Designing an antibody Fv against a SunI-like domain

This site asks one binder to satisfy nonpolar side chains, charged groups and exposed backbone together, replacing the hydrogen bonds that polar groups give up when water is excluded. The target is the sublancin immunity protein SunI-like PH domain-containing protein from Bacillales, possibly a single domain of it. All structures and binding changes here are computed predictions, not laboratory measurements.

Target sequence: MVEISVKKIDNNFIIRWQLSKVEIPASEILNVHLDDTYGGDKKAAIRIGLPYGTTDRVVIETKKQTYILFTSNPSAIMKKLSA

Starting antibody Fv: VH: EVQLVESGGGLVQPGGSLRLSCAASGFTLSDYAMNWVRQAPGKGLEWVGEIHDVFGNITTHYAESVKGRFTISRDDSKNSLYLQMNSLKTEDTAVYYCARFGRPISSEMDIPDKKGPWGQGTTVTVSS VL: DIVMTQTPLSLSVTPGQPASISCKSSQSVLTSAGRNIFNWVLQKPGQSPQRLIYEGSNRDSGVPDRFSGSGSGTDFTLKISRVEAEDVGVYYCMQILDNTTFGQGTKLEIK

Predicted structure:
């Protein structure tokens, strides 16, 4: 199983999982927060990772899209975003 | 108590320069997108620009009318926001406000928008 | 640019009567997370602007409950159920989704 990768390159955040890649300009980010609610209230979100019986996730809200990162270690993702 | 206080306004000739300051108290300025807004005499509100810090990635955006002449910056050690105005024109005459409009950039949980203060404004007059 | 169009631009209201202000944006200001990045602001005579309503419908602390905001996406309404003398001023809608733009303002006066 491949972990979600988060890198910061030039003012962009690069999120990779398996063969997929999402690039998010920092200027488009409105808010980033942790969320433990199961999946129902952000119906238009792009979901990254596998929800293995946990509701823990990192939510990235941008001007155009909402991304939900399913991870067993949301604190590590937040730390990588803050690096 | 959350507060913003602008200063540095005054009378300046066309082509001159002026630097405005905005001191924030009661919150950490770098946690939010911060804005300058102006109001010409007898006119409505006009956005001037913003400074936005997302996990150390600082971006600025400007209204077309001021792009290339105005620069927004901040000093985190003083919790202060600045507007450097160069090549001033008579149409830049206005009261200038700093303001906080939205949620903090990051939080440990989904939280509602907090109070969005405006400063009291500082007057800039550009006249021969 | 997202253009914000307010109607009416001027209101003259008898005290105790309701008032309604409409704002239409040229593009939706609703995010995929279901938030309207939209505020109502009041500028009383001789004062700086102050926020009344955030995210379309939420009253700020200290704002009387006679003020209500409704709408979503492109169409928003501010209502005052019973206008009082202290409500005079200019009301602006604004969006913050893509840069910030303001409506033209609606001047509220007492008859």
């Amino acid at each position: 199983m491949v972990e979600i990768s988060v890198k910061k390159i030039d003012n962009n955040f690069i999120i990779r999982w398996q063969l997929s890649k999402v690039e998010i300009p920092a200027s488009e980010i409105l808010n980033v927060h942790l969320d433990d609610t199961y999946g129902g209230d952000k119906k238009a979100a792009i979901r990254i990772g596998l929800p293995y019986g946990t509701t823990d996730r990192v939510v990235i809200e941008t001007k155009k899209q909402t991304y939900i990162l399913f991870t067993s270690n949301p604190s590590a993702i937040m730390k990588k975003l803050s690096a | 108590e959350v507060q913003l206080v602008e200063s540095g306004g005054g009378l300046v000739q066309p082509g001159g320069s002026l630097r405005l300051s905005c001191a924030a108290s009661g919150f950490t300025l770098s946690d939010y997108a911060m804005n300058w807004v102006r109001q010409a005499p007898g006119k409505g509100l006009e956005w001037v620009g913003e400074i936005h810090d997302v996990f150390g990635n600082i971006t600025t955006h400007y209204a077309e009318s001021v792009k290339g002449r105005f620069t927004i910056s901040r000093d985190d050690s003083k919790n202060s926001l600045y507007l450097q105005m160069n090549s001033l024109k008579t149409e830049d005459t206005a009261v200038y406000y700093c303001a906080r409009f939205g949620r903090p950039i990051s939080s440990e949980m989904d939280i509602p928008d907090k109070k969005g203060p405006w400063g009291q404004g500082t007057t800039v007059t550009v006249s021969s | 640019d997202i253009v914000m169009t307010q109607t009416p631009l001027s209101l003259s209201v008898t005290p105790g009567q309701p008032a309604s202000i409409s704002c239409k944006s040229s593009q939706s200001v609703l995010t995929s997370a279901g938030r309207n990045i939209f505020n109502w602001v009041l500028q009383k005579p001789g004062q700086s602007p102050q926020r009344l309503i955030y995210e379309g419908s939420n009253r700020d602390s200290g704002v009387p409950d006679r003020f209500s905001g409704s709408g979503s996406g492109t169409d928003f309404t501010l209502k005052i159920s019973r206008v009082e003398a202290e409500d005079v001023g200019v009301y602006y809608c604004m969006q913050i989704l893509d840069n910030t733009t303001f409506g033209q303002g609606t001047k509220l006066e007492i008859k």

Numbering is sequential along each chain. Heavy-chain and light-chain residues belong to the binder, and each variant is made from, and compared with, the best design so far.

Q: Rate light-chain Ile37 to Tyr for predicted binding: helps, hurts, or neutral?

A: Helps. The isoleucine in CDR-L1 has no lasting contact with the target, whereas tyrosine rests against target Leu30 and Glu61 and hydrogen-bonds to the glutamate. A ring tipped with a hydroxyl appears to suit these nonpolar and charged neighbours. Light-chain Asp98 also gains a salt bridge to target Lys63. The mutation is carried forward.

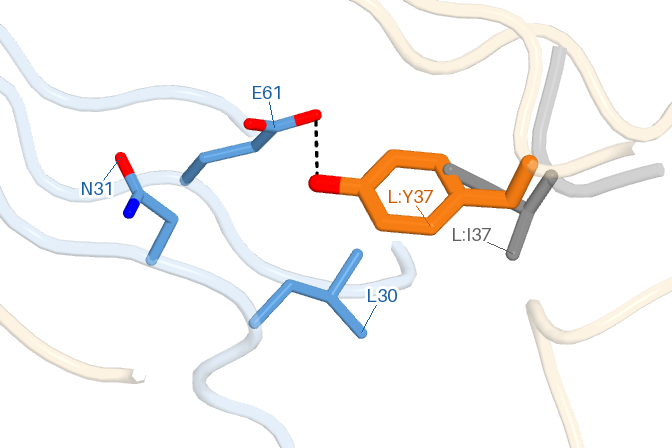
Light-chain Ile37 to Tyr, with the old side chain gray, the new one orange, and target Leu30, Asn31 and Glu61 blue. The close-ups each come from a single predicted structure, whose polar contacts are dashed; the text counts only contacts that most of the models share.

Q: Is predicted binding weaker or stronger with heavy-chain Phe55 to Leu and light-chain Ala33 to Ser?

A: Weaker. In CDR-H2, leucine still touches target Leu81 and Ser82 but loses Phe13, Val32 and a backbone hydrogen bond to Lys8. The serine keeps alanine's contacts with target Glu61 and Thr66 and adds a hydrogen bond to Glu61. Lost packing is a plausible cause, though this variant alone cannot separate the mutations. Neither is kept.

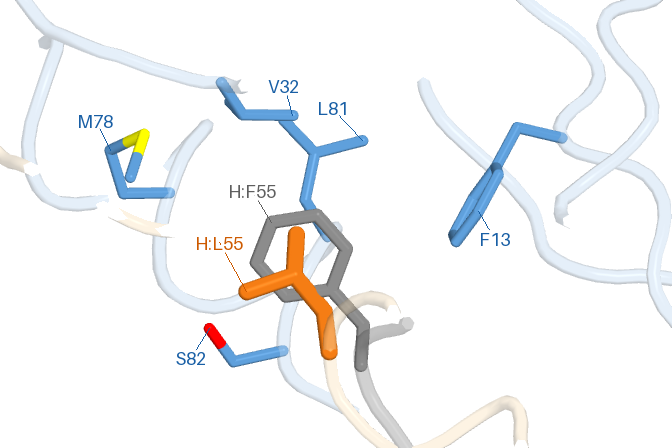
Heavy-chain Phe55 to Leu, with target Phe13, Val32, Met78, Leu81 and Ser82.

Q: Is light-chain Ser32 to Tyr predicted to make the binder less effective?

A: Yes, less effective. Serine hydrogen-bonds to the backbone of target Ala44 and Thr66, and to the Thr66 side chain. Tyrosine lies against target Ala44, Ala45, Thr66 and Ile68 without those bonds, and light-chain Leu97 loses contact with target Lys63. Added bulk seems a poor trade for a small, well-placed hydroxyl, and serine stays.

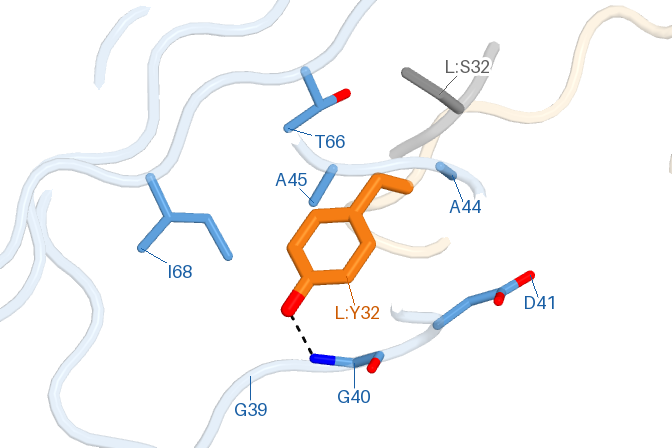
Light-chain Ser32 to Tyr, with target residues including Ala44, Ala45, Thr66 and Ile68.

Q: With heavy-chain Phe55 to Leu alone, is the variant expected to bind less or more avidly than the best design so far?

A: Less avidly. The contacts with target Phe13 and Val32 and the hydrogen bond to Lys8 disappear again, this time with no other mutation involved. Leucine is nonpolar but probably too small to span the patch that the ring covers. Phenylalanine stays.

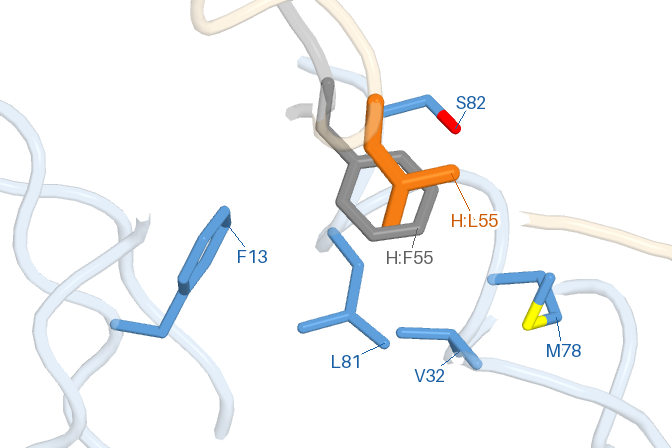
Heavy-chain Phe55 to Leu, shown among target Phe13, Val32, Met78, Leu81 and Ser82.

Q: In which direction does heavy-chain Val54 to Phe push predicted binding?

A: Nowhere; it stays about the same. Valine touches target Ala26 and Ile29, while phenylalanine reaches Phe13, Ile29, Val32 and Leu81. However, neighbouring heavy-chain Phe55 loses its hold on target Lys8, Phe13 and Val32, so the rings seem to compete for one patch. New hydrogen bonds elsewhere, to target Lys8 and Gln65, bring no net gain, and valine stays.

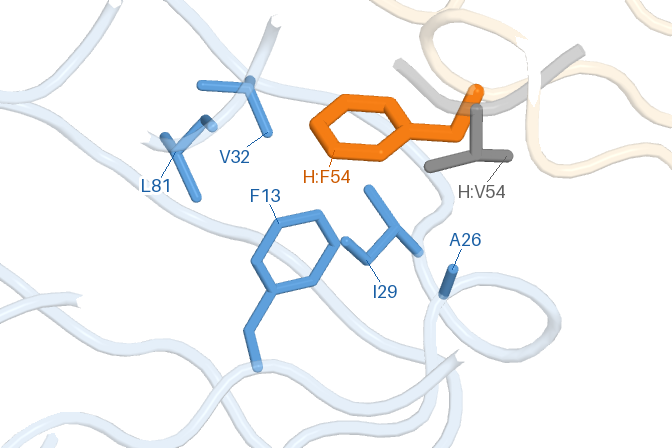
Heavy-chain Val54 to Phe, with target Phe13, Ala26, Ile29, Val32 and Leu81.

Q: What does heavy-chain Pro104 to Asp do to predicted affinity?

A: Lowers it sharply. The backbone of this CDR-H3 proline hydrogen-bonds to target Asn31, just before a stretch that pairs with the backbone of target Val32. The variant cannot be placed reliably on the target, so its contacts are unknown. Proline may hold the loop in shape for pairing, and it is retained.

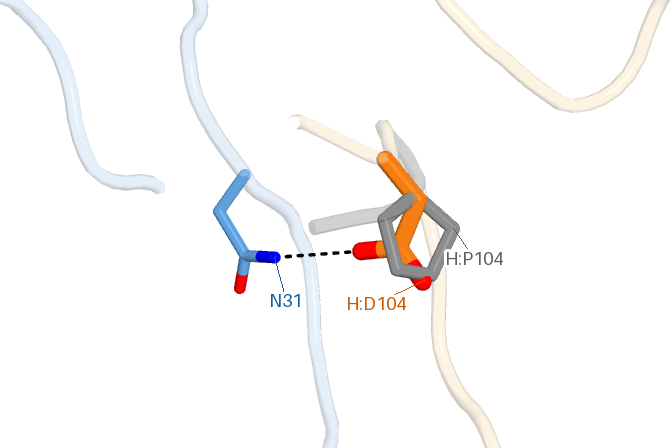
Heavy-chain Pro104 to Asp, with target Asn31.

Q: Rate heavy-chain Val54 to Tyr with light-chain Tyr37 to Val: is the pair predicted to help, hurt, or be neutral?

A: It hurts greatly. No dependable bound structure emerges. The short valine presumably cannot replace the light-chain tyrosine against target Leu30 and Glu61, and the new heavy-chain tyrosine may crowd the area around target Ala26 and Ile29. Either could contribute, and both are dropped.

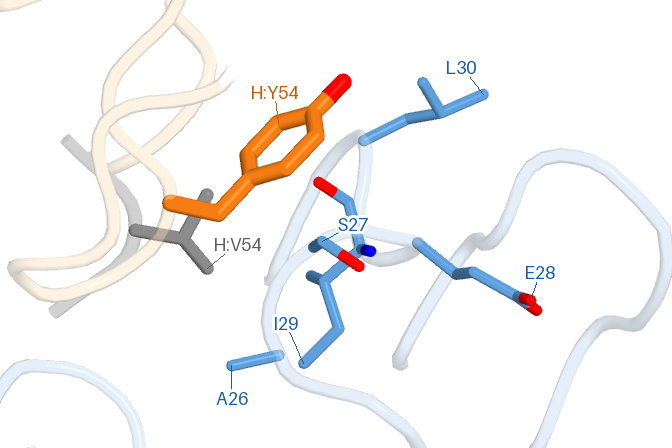
Heavy-chain Val54 to Tyr, with the target stretch from Ala26 to Leu30.

Q: Weaker or stronger in prediction: the binder with heavy-chain Ile105 to Thr and Glu108 to Gln?

A: Much weaker. The isoleucine pairs backbone to backbone with target Val32, and the glutamate only grazes target Leu34. The variant's binding position is uncertain, and the old contacts do not explain so large a loss. Neither mutation is kept.

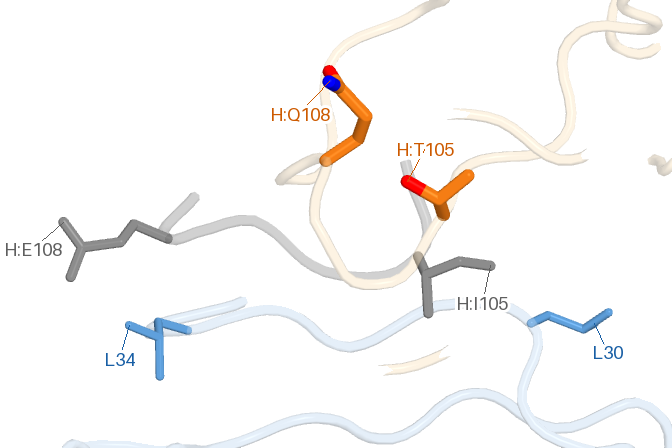
Heavy-chain Ile105 to Thr and Glu108 to Gln, with target Leu30 and Leu34.

Q: Does heavy-chain Pro104 to Leu render the modelled binder less effective?

A: Yes, less effective. The backbone at this position bonds to target Val32 instead of Asn31. Heavy-chain Ser106 also pairs with Val32, while heavy-chain Ile105 and Ser107 let go of it. The loop gains contacts with target Leu34 and Met78, but light-chain Thr31 loses its bond to target Glu61. Together with the aspartate result, this suggests that proline's rigid ring keeps the loop aligned. Proline stays.

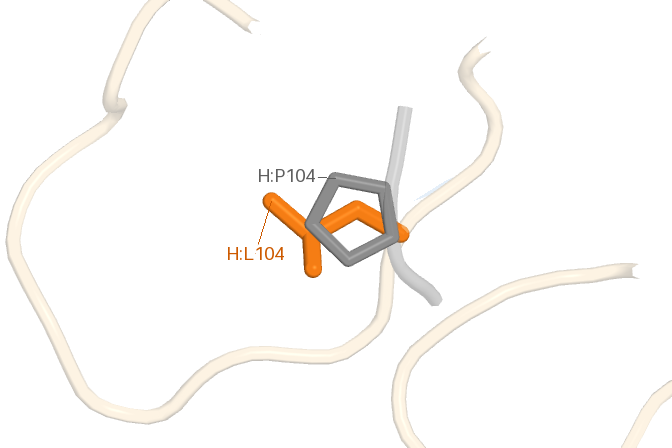
Heavy-chain Pro104 to Leu, with no target residue near enough to be drawn.

Q: With heavy-chain His52 to Ser and Phe55 to His, is the variant expected to bind less or more avidly?

A: Far less avidly. The original histidine touches target Ser27, and the phenylalanine covers the nonpolar patch around target Phe13, Val32 and Leu81. A polar ring probably suits that patch poorly, but the variant has no trustworthy bound structure and the serine may also matter. Both mutations are discarded.

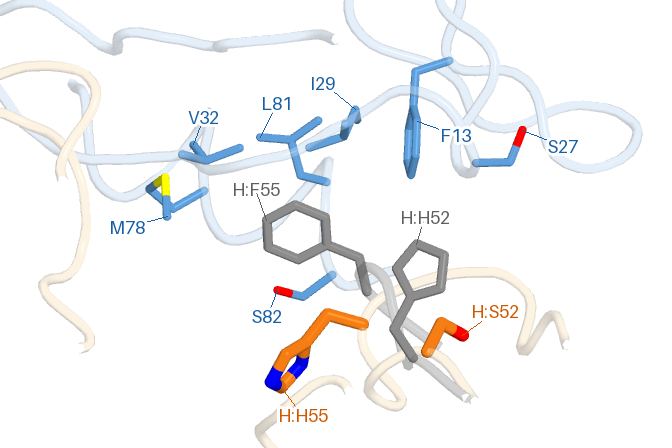
Heavy-chain His52 to Ser and Phe55 to His, laid onto the earlier design's pose, with target residues including Phe13, Ser27, Val32 and Leu81.

Q: In which direction do heavy-chain Ile105 to His and light-chain Asp98 to Trp push computed binding?

A: Steeply downward. Histidine preserves the backbone pairing with target Val32, but tryptophan in CDR-L3 merely leans on target Lys63, where aspartate forms a salt bridge. The binder also shifts, and heavy-chain Val54 leaves target Ala26. Lost charge pairing and added bulk may both contribute. Neither mutation is kept.

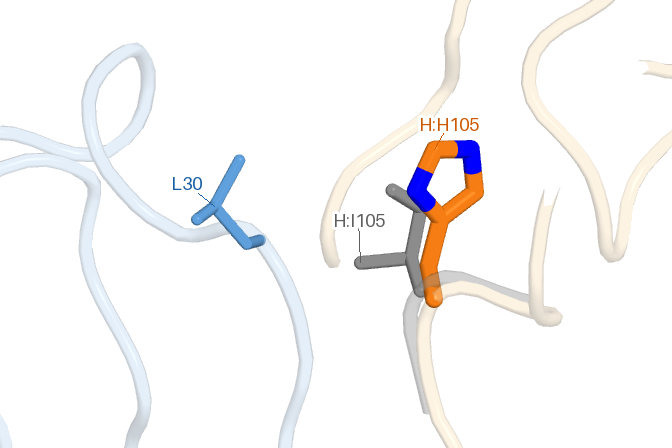
Heavy-chain Ile105 to His, with target Leu30.

Q: What do heavy-chain His52 to Lys and Met109 to Arg do to predicted affinity?

A: They raise it. Lysine keeps histidine's contact with target Ser27 and adds hydrogen bonds to the backbone of Ser27 and Ile29. Its long, amine-tipped side chain is well suited to reaching carbonyl oxygens. Arginine, like methionine, only brushes target His33 and Leu34. The visible change is at the lysine, but neither mutation is tested alone. Both are carried forward.

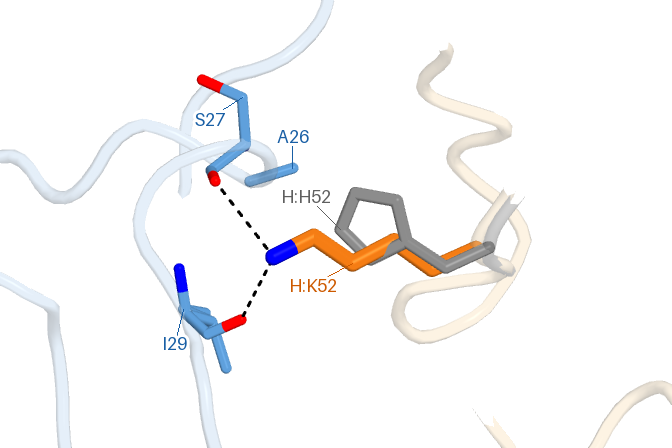
Heavy-chain His52 to Lys, with target Ala26, Ser27 and Ile29.

Q: Rate heavy-chain Val54 to Ile with light-chain Tyr37 to Phe for predicted binding: helps, hurts, or neutral?

A: Hurts, by a wide margin. Isoleucine keeps target Ala26 and Ile29 but loses Phe13, which valine now touches. Phenylalanine keeps target Leu30 but loses both packing and hydrogen bonding with Glu61. The missing hydroxyl is a plausible cause, although its effect is not isolated. Both mutations are dropped.

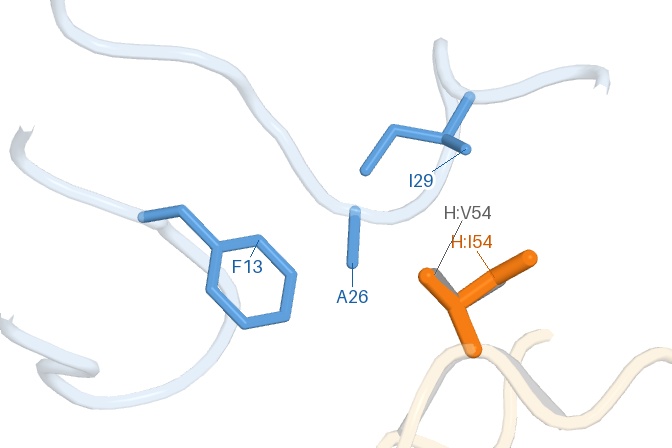
Heavy-chain Val54 to Ile, with target Phe13, Ala26 and Ile29.

Q: Is predicted binding weaker or stronger with heavy-chain Asp110 to Thr and light-chain Thr31 to Tyr?

A: Much weaker. The heavy-chain position loses its contact with target His33. The tyrosine trades threonine's hydrogen bond to target Glu61 for packing and backbone bonds at target Lys63 and Lys64, while light-chain Ser32 and Ala33 lose contacts with target Thr66. Gains here and elsewhere apparently fail to cover the losses. Neither mutation is kept.

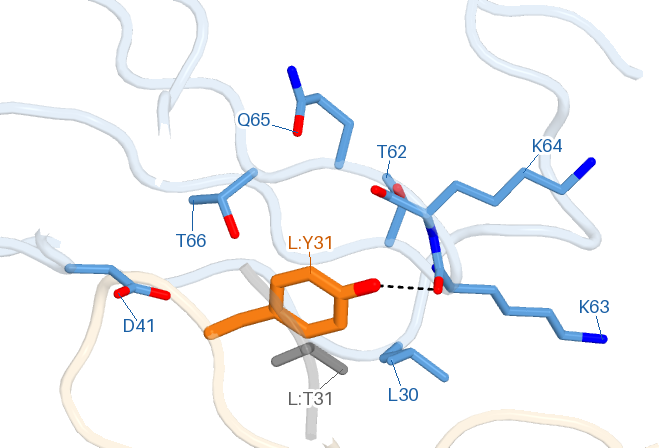
Light-chain Thr31 to Tyr, with target residues including Lys63, Lys64 and Thr66.

Q: Are heavy-chain Asn57 to Ile and Ile105 to Val predicted to make the binder less effective?

A: No, more effective. Asparagine touches only target Ala26, whereas the new isoleucine also meets Lys8, Asn11 and Phe13, plausibly extending the nonpolar face of CDR-H2. Valine preserves the backbone pairing with target Val32, and light-chain Asp98 gains packing against target Lys63. The credit cannot be divided, and both mutations are carried forward.

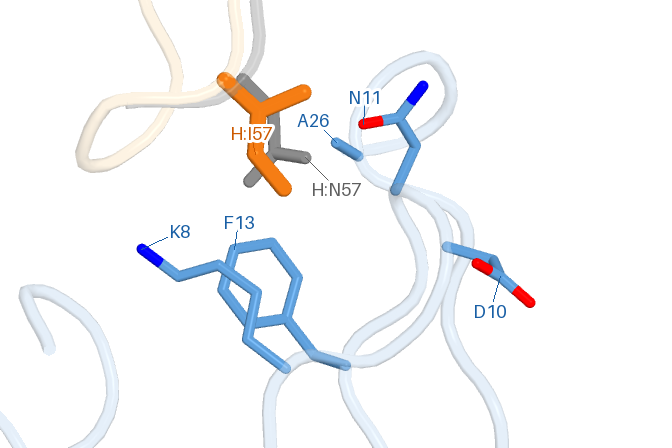
Heavy-chain Asn57 to Ile, with target Lys8, Asp10, Asn11, Phe13 and Ala26.

The best design overall combines light-chain Ile37 to Tyr with heavy-chain His52 to Lys, Asn57 to Ile, Ile105 to Val and Met109 to Arg. It is predicted to bind far better than the start, with moderate confidence in the modelled interface.

Final sequence: VH: EVQLVESGGGLVQPGGSLRLSCAASGFTLSDYAMNWVRQAPGKGLEWVGEIKDVFGIITTHYAESVKGRFTISRDDSKNSLYLQMNSLKTEDTAVYYCARFGRPVSSERDIPDKKGPWGQGTTVTVSS VL: DIVMTQTPLSLSVTPGQPASISCKSSQSVLTSAGRNYFNWVLQKPGQSPQRLIYEGSNRDSGVPDRFSGSGSGTDFTLKISRVEAEDVGVYYCMQILDNTTFGQGTKLEIK

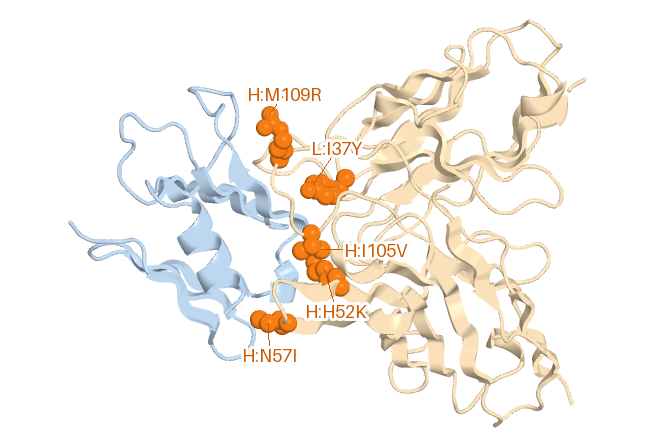
The whole final complex, with the target pale blue, the binder pale orange and side chains that differ from the start as orange spheres.

In the heavy chain, the predictions favor nonpolar Val54, Phe55 and Ile57 around target Phe13, with Lys52 donating hydrogen bonds to nearby target backbone. A smaller side chain at heavy-chain position 55 costs predicted binding, and a second ring beside it adds nothing. CDR-H3 appears to need heavy-chain Pro104 to align the backbones of Val105 and Ser107 with target Val32. Valine or isoleucine at heavy-chain position 105 accompanies the better results, though every change there comes with another mutation.

In the light chain, the predictions favor polar partners: Tyr37, Thr31 and Arg35 around target Glu61, a small Ser32 at target Thr66, and acidic Asp98 opposite target Lys63. They argue against replacing the heavy-chain proline, removing the partners of target Glu61, or exchanging small polar side chains for bulky rings that sacrifice existing hydrogen bonds and salt bridges.